# A helical minibinder on an IS200-like transposase domain

The binder covered a mixed surface on a bacterial transposase IS200-like domain-containing protein: a face of β-strands, bearing both nonpolar and polar side chains, and the helices beside it, with basic residues around the rim. Structures and binding changes alike were computed, not measured in the laboratory.

Target sequence: MSRPLRIEYPGAFYHVMNRGTNFQKIFIEDADRREFLKLLGETSEIWKIRVHAYCLMDNHYHILIETPVIGLGRAMRHLNGVYTQRFNRKKKRDGALFRGRYRAILVQGDNYLLEIVRYIHMNPAKKREDTHALMNYPWSSNNYYLGKKGKPEWLITSSILNLFSTNINQQKALYKEFITDRIPDEIRRLYSQKKITSHRR

Starting binder, 86 residues: MKKENFSISEIKEIVLILFFGLFDDEPSSPKEILEIRLSKDILSRLESDFLEELIELAKEMYEEFEDSDDDEKQESIQERIDRFAR

The two are predicted to dock like this:
Amino acid sequence: MSRPLRIEYPGAFYHVMNRGTNFQKIFIEDADRREFLKLLGETSEIWKIRVHAYCLMDNHYHILIETPVIGLGRAMRHLNGVYTQRFNRKKKRDGALFRGRYRAILVQGDNYLLEIVRYIHMNPAKKREDTHALMNYPWSSNNYYLGKKGKPEWLITSSILNLFSTNINQQKALYKEFITDRIPDEIRRLYSQKKITSHRR
Amino acid sequence: MKKENFSISEIKEIVLILFFGLFDDEPSSPKEILEIRLSKDILSRLESDFLEELIELAKEMYEEFEDSDDDEKQESIQERIDRFAR
């Protein structure tokens, strides 16, 4: 059975995911997470991908990636391959770290971009009592959407925040409402089905 | 069938949460995951029969996703959900 190639075009957005073999941890300590993020930034510069969101869990990751030029496969091969090599060297092991190749889902539509960002940033909330962890989890980009200083230069938050408002002073409050509860009235139109109107051509 | 009580956007939100929970191998039940991530208005209207239909849809979508590879064309999530909602 032949398998078709992934849909790729300049400017495509992908929800990218991978996880450890047999659910093993791919990040054992904070230094491992820092190494992965450093490598993600390096990969962004070398392979010209744009990173809009991320979350690093113990045994998997989620990343929202834009490809201004075609090349997601090369970028992800570099990221996963180099990280695996460094992890294995540091932990004195060999063999596969990830259960296989990364998974990527083409994301189409502003409402789907927002839902993917919500899913990525809410991933640390494992229990109903864990809503506080959502706001304080250090290994996701959520903090930078909420205005935390020290955002890496390779992380782009403005494209998603601009979907909430062109007024920078409003963006973070609207994002916070979106991530914690409901779709703000200001962006409800992004979630509407196309409607038939009396203004037809 | 109870899908007429939900917009396509609401169904999309529920199915996406359930779909990614399968990828993450989330140990929480589908209902517990939705309590964390889904708006309270949608959750309060979600009856068990319809929830089971959405869980089945998410499982089917996940199985198709698992059978694919980086080199495979993937069906649009919107197209799959739209077929279900019609």

The binder's first helix lay across target strand residues H15, M17 and I105 and helical residues Y112, E115 and Y119. Its second helix reached the target segment from M122 to K127, while its fourth and fifth helices met the strand bearing R103 and I105. Each variant was made from, and compared with, the best design so far, called the parent.

## The edges of the interface

The replacements S9N/R37E/E72T came together. Binder S9 had hydrogen-bonded to the backbone of target Y191, R37 had rested on M122 and bonded to the backbone of N123, and E72 had grazed L5 and R6. The combination greatly weakened predicted binding, and the model could no longer place the binder reliably. Glutamate cannot donate arginine's hydrogen bond, a possible cause, although the three effects could not be separated.

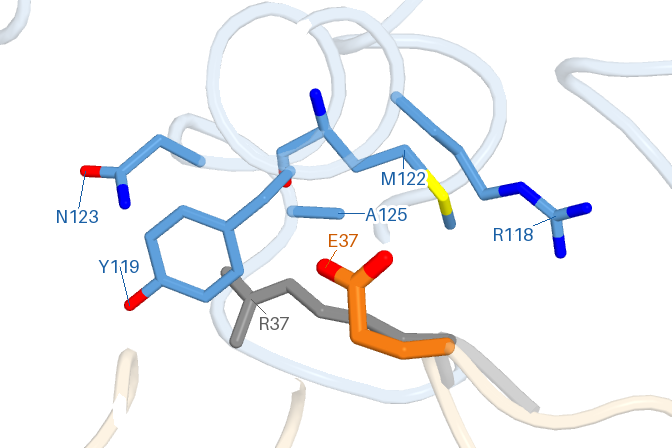
R37E, laid onto the parent's pose near target M122, N123 and A125, with the old side chain gray, the new one orange and target residues blue. In every panel, a dashed line is a polar contact in that particular model; the text counts only contacts that most of the models share.

Q74S shortened a binder loop residue that had hydrogen-bonded to the backbone of target A104. Assessed against the target, the variant showed essentially no change in predicted affinity and was not kept. Serine lay against target I105 instead, and the bond from binder S9 to target Y191 disappeared. Neither hydrogen bond seemed essential.

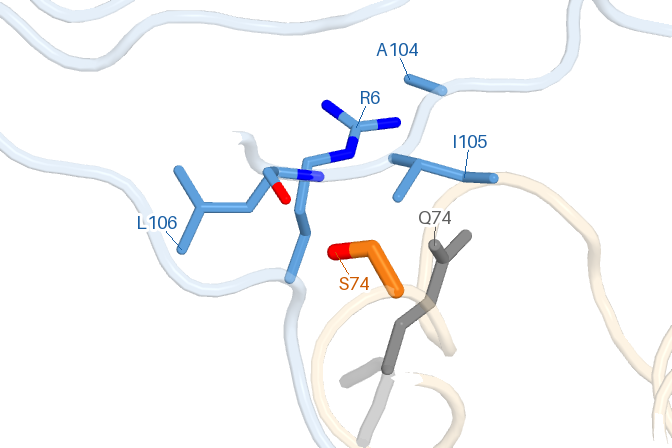
Q74S beside target A104, I105 and L106.

K12Q removed a positive charge from the binder's first helix, where lysine had leaned on target Y112. It strengthened predicted binding to the target and gave the new parent. Glutamine kept the Y112 contact, and no new contacts explained the gain. A neutral side chain may simply have suited this generally basic target better.

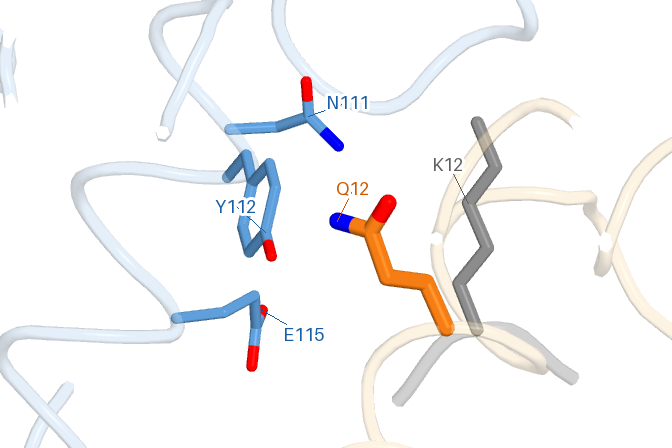
K12Q among target N111, Y112 and E115.

S68W put a large ring in a binder loop, where serine had only brushed target R103. Following this replacement, the modelled complex was less stable. Tryptophan merely skimmed target P4, so its bulk apparently found no pocket to fill.

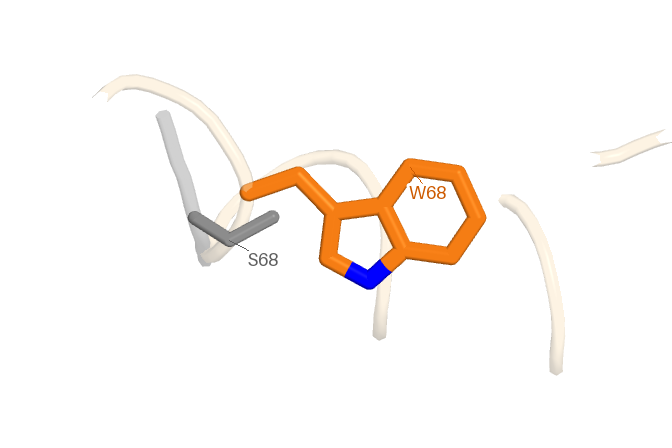
S68W, with the old binder laid onto the new pose and no target residue close enough to be drawn.

D41E lengthened an acidic side chain in the binder's third helix that had no lasting contact with the target. It weakened predicted binding. Glutamate found no partner either, and although binder L38 and K40 newly reached target R128, the contacts did not account for the loss.

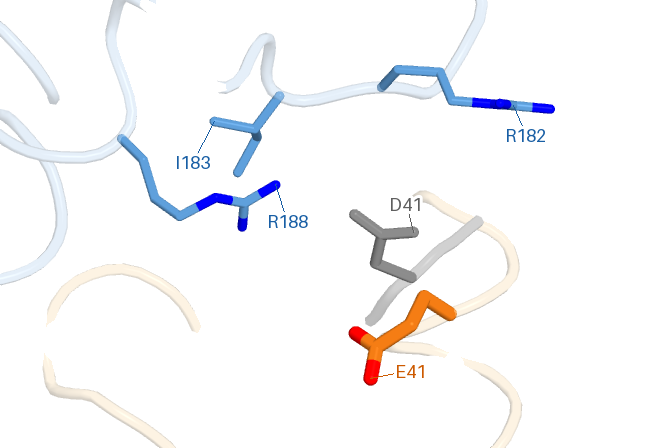
D41E near target R182, I183 and R188.

## The first helix and the loop before the fifth

F19I exchanged the binder ring that had rested on target I105 for a branched aliphatic side chain. This variant showed a loss in computed affinity. Isoleucine scarcely reached I105, suggesting that nonpolar character was not enough without the reach and broad face of phenylalanine.

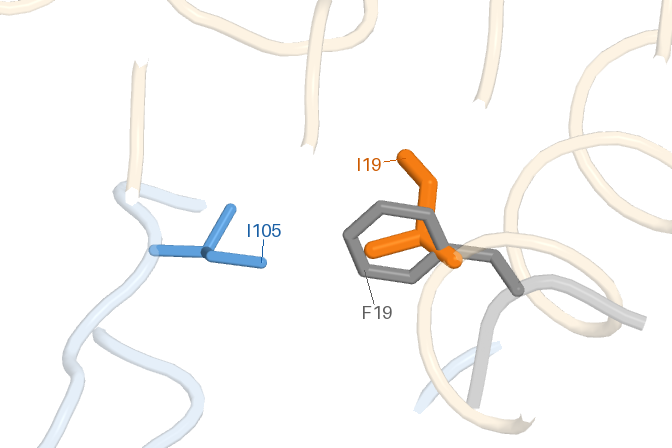
F19I opposite target I105.

Q12R/F20Q/D24A altered three positions along the binder's first helix. Q12 had touched target Y112, and F20 had nestled among H15, M17, I105, I116 and Y119. D24 had lain against H60 and hydrogen-bonded to H62, Y119 and N123. The set greatly weakened predicted binding to the target, leaving no trustworthy pose. Putting an amide in a largely nonpolar site and deleting a hydrogen-bonding carboxylate were both plausible causes, as was the restored positive charge, but none was isolated.

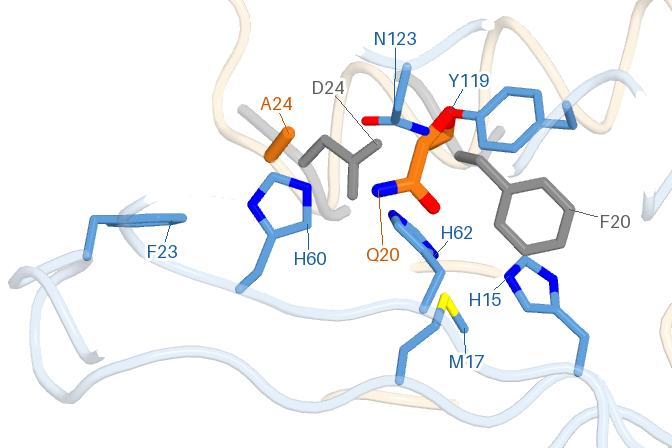
F20Q and D24A, with target H15, M17, H60, H62, Y119 and N123.

Q74S was tried again, now in the K12Q parent, where binder Q74 had no persistent target contact. Following the replacement, the complex was predicted to be more stable, and the variant became the parent. Serine made no lasting contact either, but binder R37 gained a hydrogen bond to the backbone of target A125, and binder Q78 and D82 gained bonds to target Y112. The benefit was probably indirect and, given the earlier neutral result, dependent on the surrounding design.

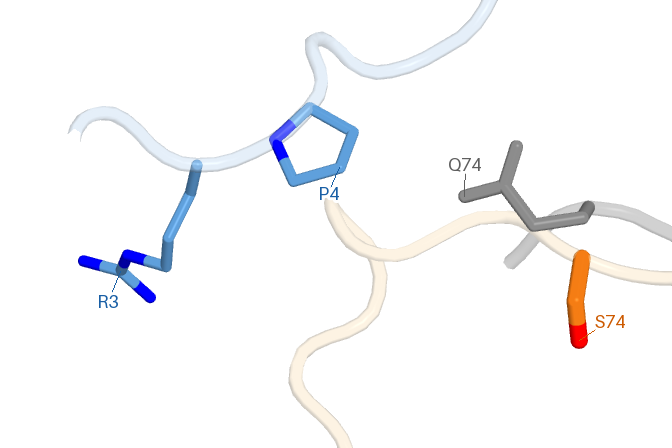
Q74S near target R3 and P4.

## Charged partners and the strand face

E13I/F23W/K73I made three binder positions more hydrophobic or bulkier. E13 had formed salt bridges with target R118 and R182, despite lying close to the acidic E115. Binder F23 had covered target M17, N18 and R19, and K73 had touched I7. The combination weakened predicted binding. The binder shifted, with its I13 against target Y112 and E115, its W23 extending to R103, and its I73 just grazing P4. The lost salt bridges were a likely cost, though this variant could not apportion it.

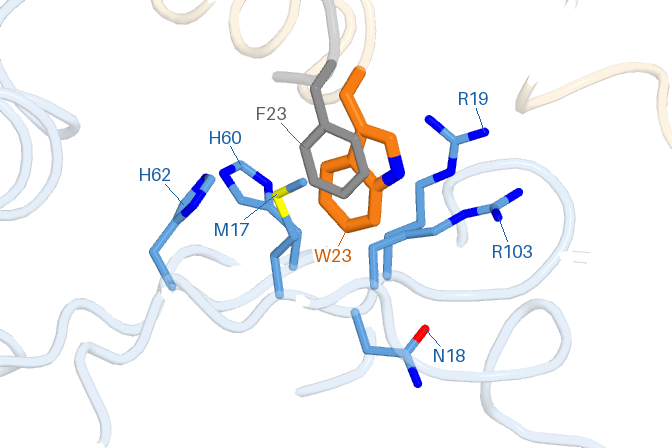
F23W, with target M17, N18, R19, H60, H62 and R103.

E66A removed a carboxylate in the binder's fourth helix that had paired with target R99. The variant showed a loss in predicted affinity. The backbone of A66 bonded to target R103, and binder D25 gained a salt bridge with R19, but these apparently did not make up for an acid facing the arginine-rich edge.

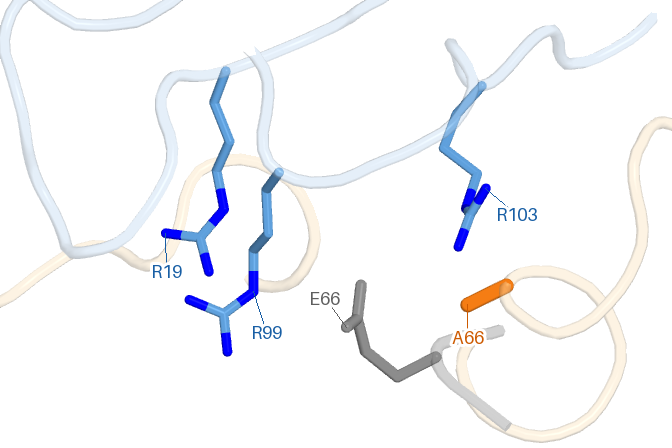
E66A among target R19, R99 and R103.

E13I was then made alone, replacing the binder's partner for target R118 and R182. It greatly weakened predicted binding to the target. Isoleucine still touched target E115, but the pose moved, and binder F20 lost its backbone hydrogen bond to Y119. Pairing with the arginines evidently outweighed any repulsion from E115 and may have held the helix in register.

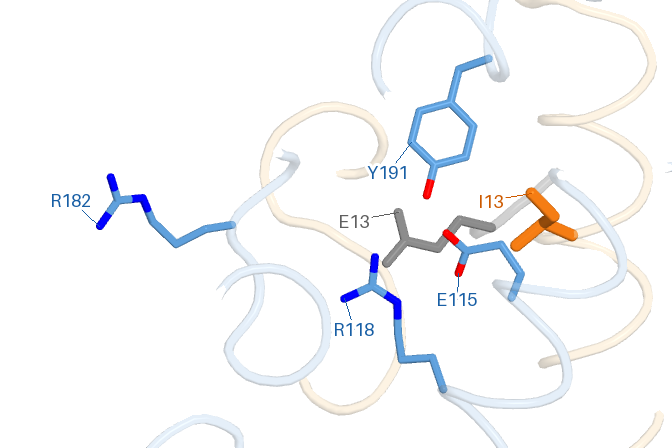
E13I, with target E115, R118, R182 and Y191.

R37M/E66W/D70M replaced three charged binder residues with nonpolar ones. R37 had lain on target M122 and bonded to the backbone of A125, close to the similarly charged K126. E66 had paired with R99, and D70 had lightly touched R6, R101 and R103. Following these replacements, the modelled complex was much less stable. Binder M37 settled against target Y119, M122 and K126, W66 lay on R99, and M70 found no regular partner. Packing seemed a poor substitute for the polar bonds, consistent with E66A, although the individual shares were unknown.

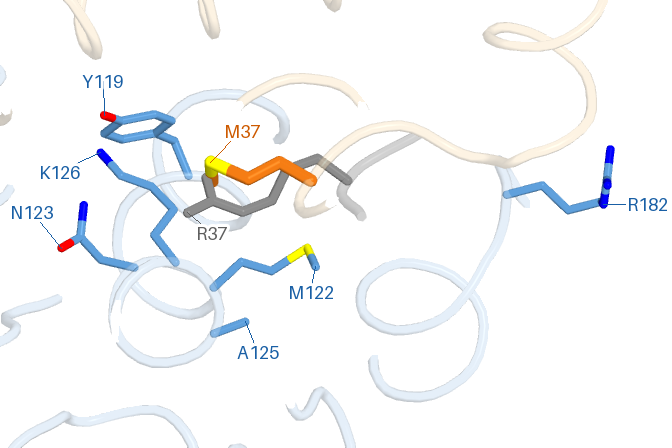
R37M among target Y119, M122, N123, A125 and K126.

S9E/F20L/F23W again changed the binder's first helix. S9 had no stable target contact in this parent. F20 had filled the site between target H15, M17, I105, I116 and Y119, and binder F23 had covered M17, N18 and R19. The set improved predicted binding and was carried forward.

Binder E9 now touched target N111. The smaller L20 kept H15 and Y119, while W23 retained the old ring's contacts and added H60 and H62. Binder L16 and F65 took up target I116 and M17, respectively. A smaller side chain may have made room for a larger one a helical turn away, but no single replacement could be credited.

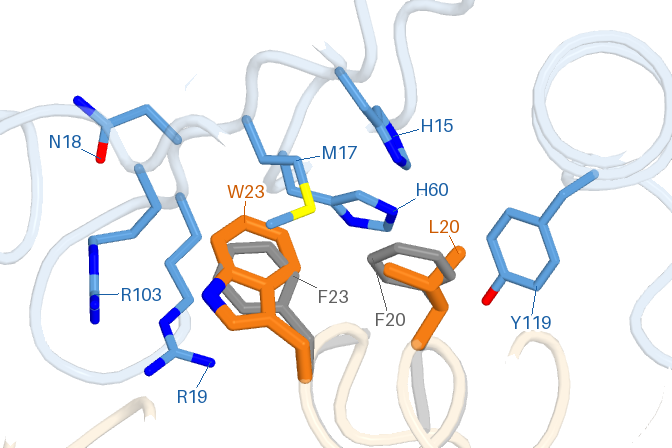
F23W and F20L, with target H15, M17, N18, R19, H60 and Y119.

## The target's N-terminus and helical flank

E72Y placed an aromatic ring at a binder loop position that had no sustained target contact. Modelled against the target, the variant showed no appreciable change in affinity, and the parent was retained. Tyrosine lay along target R3, L5 and R6. Contact with this probably mobile terminus seemed to be worth little.

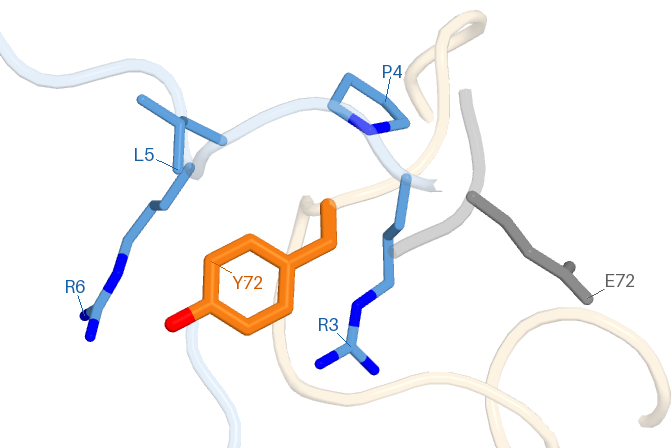
E72Y beside target R3, P4, L5 and R6, with the old binder laid onto the new pose.

R37H shortened the binder side chain that had spanned target M122 to bond with the backbone of A125. It greatly weakened predicted binding to the target. Histidine sat against Y119 and M122 without that bond, the binder moved, and its E13 lost the salt bridge to target R182. Arginine's length and hydrogen-bond donors probably anchored this flank, which also fitted the variants containing R37E and R37M.

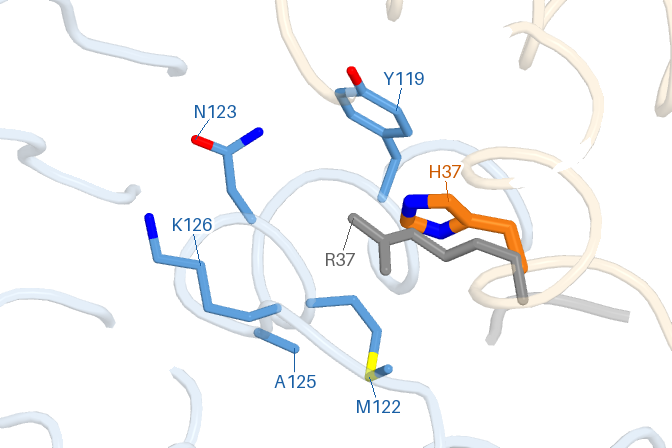
R37H, with target Y119, M122, N123, A125 and K126.

W23F/I36K/Q78S touched three separate patches. Binder W23 had spanned target M17, N18, R19, H60 and H62, and I36 had lain on K127 and R128. Q78 had touched V107 and Y112 and bonded to the backbone of Q108. Following the replacements, the complex was computed to be less stable. In an altered pose, binder F23 moved over to target H15, R103 and I105, K36 lay against K126, and S78 kept the Q108 bond but lost V107. The smaller ring or the added positive charge could each have contributed.

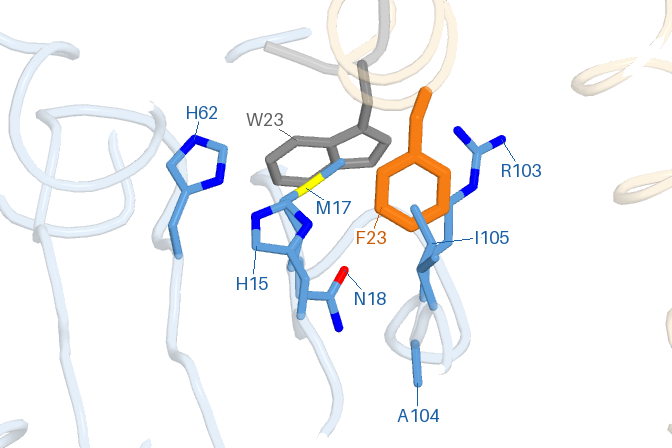
W23F, with target H15, M17, N18, H62, R103 and I105.

E13I was repeated in the current parent, where binder E13 still paired with target R118 and R182. It weakened predicted binding. Isoleucine touched target E115 and Y191, the pose shifted once more, and binder E26 lost its salt bridge to K126. The preference for an acid here thus appeared to have survived the repacking of the helix.

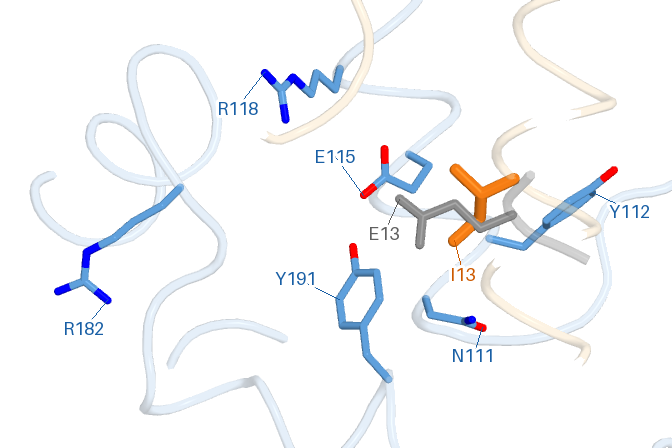
E13I, with target Y112, E115, R118, R182 and Y191.

E26P/I36T/K73I replaced binder E26, the partner of target K126, along with I36, which had rested on K127 and R128, and K73, which had no steady partner. The variant showed a loss in predicted affinity. Binder P26 touched target F23, T36 met K126, and I73 reached R6. The missing salt bridge and the smaller side chain at position 36 may both have loosened the hold on the basic flank, though neither was tested alone.

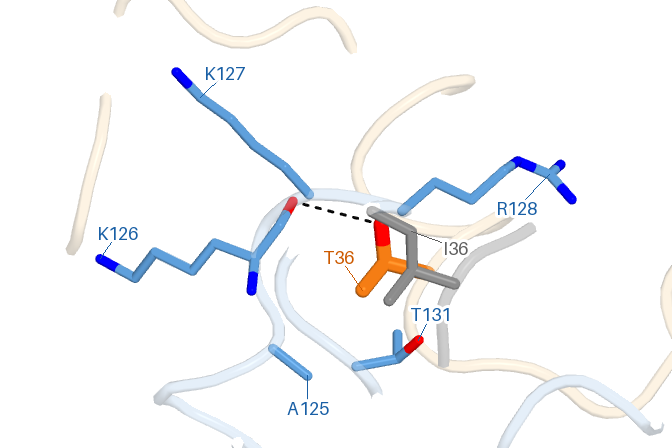
I36T beside target A125, K126, K127, R128 and T131.

## The complete interface

The best design carried S9E/K12Q/F20L/F23W/Q74S. Its predicted binding was far stronger than that of the starting binder, and its interface was modelled with confidence.

Final binder: MKKENFSIEEIQEIVLILFLGLWDDEPSSPKEILEIRLSKDILSRLESDFLEELIELAKEMYEEFEDSDDDEKSESIQERIDRFAR

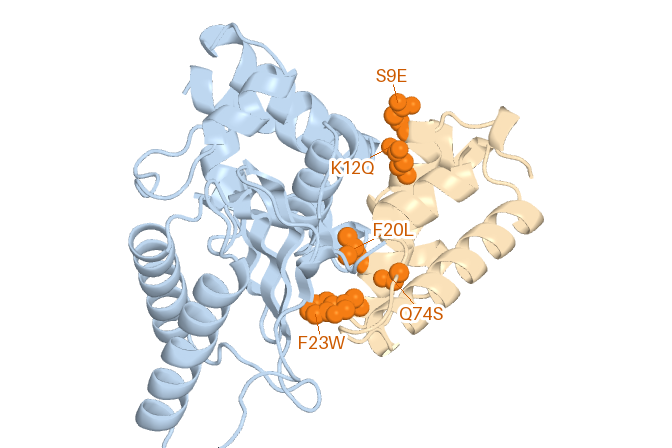
The final complex, with the target pale blue, the binder pale orange and the side chains that differ from the start as orange spheres.

The predictions favored a first helix with nonpolar side chains at its center: phenylalanine at binder position 19 against target I105 and, as part of a jointly tested set, leucine at 20 against H15 and Y119 and tryptophan at 23 across M17, H60 and H62. Beside them, binder D24 hydrogen-bonded to target H62, Y119 and N123, although its contribution was never isolated.

Around this center, they favored acids facing the target's basic residues, most clearly glutamate at binder position 13 for R118 and R182 and at 66 for the arginines by the strands, and more tentatively at 26 for K126. Position 37 was best served by arginine, long enough to reach the target backbone beyond M122. Neutral glutamine was preferred to lysine at 12, while serine at 74 helped in only one background.

The changes to avoid, by these predictions, were trading salt bridges for hydrophobic contact, shortening the arginine at 37, and replacing the ring at 19 with a shorter branched side chain. Large rings in the outlying loop at 68 or 72 brought no predicted benefit.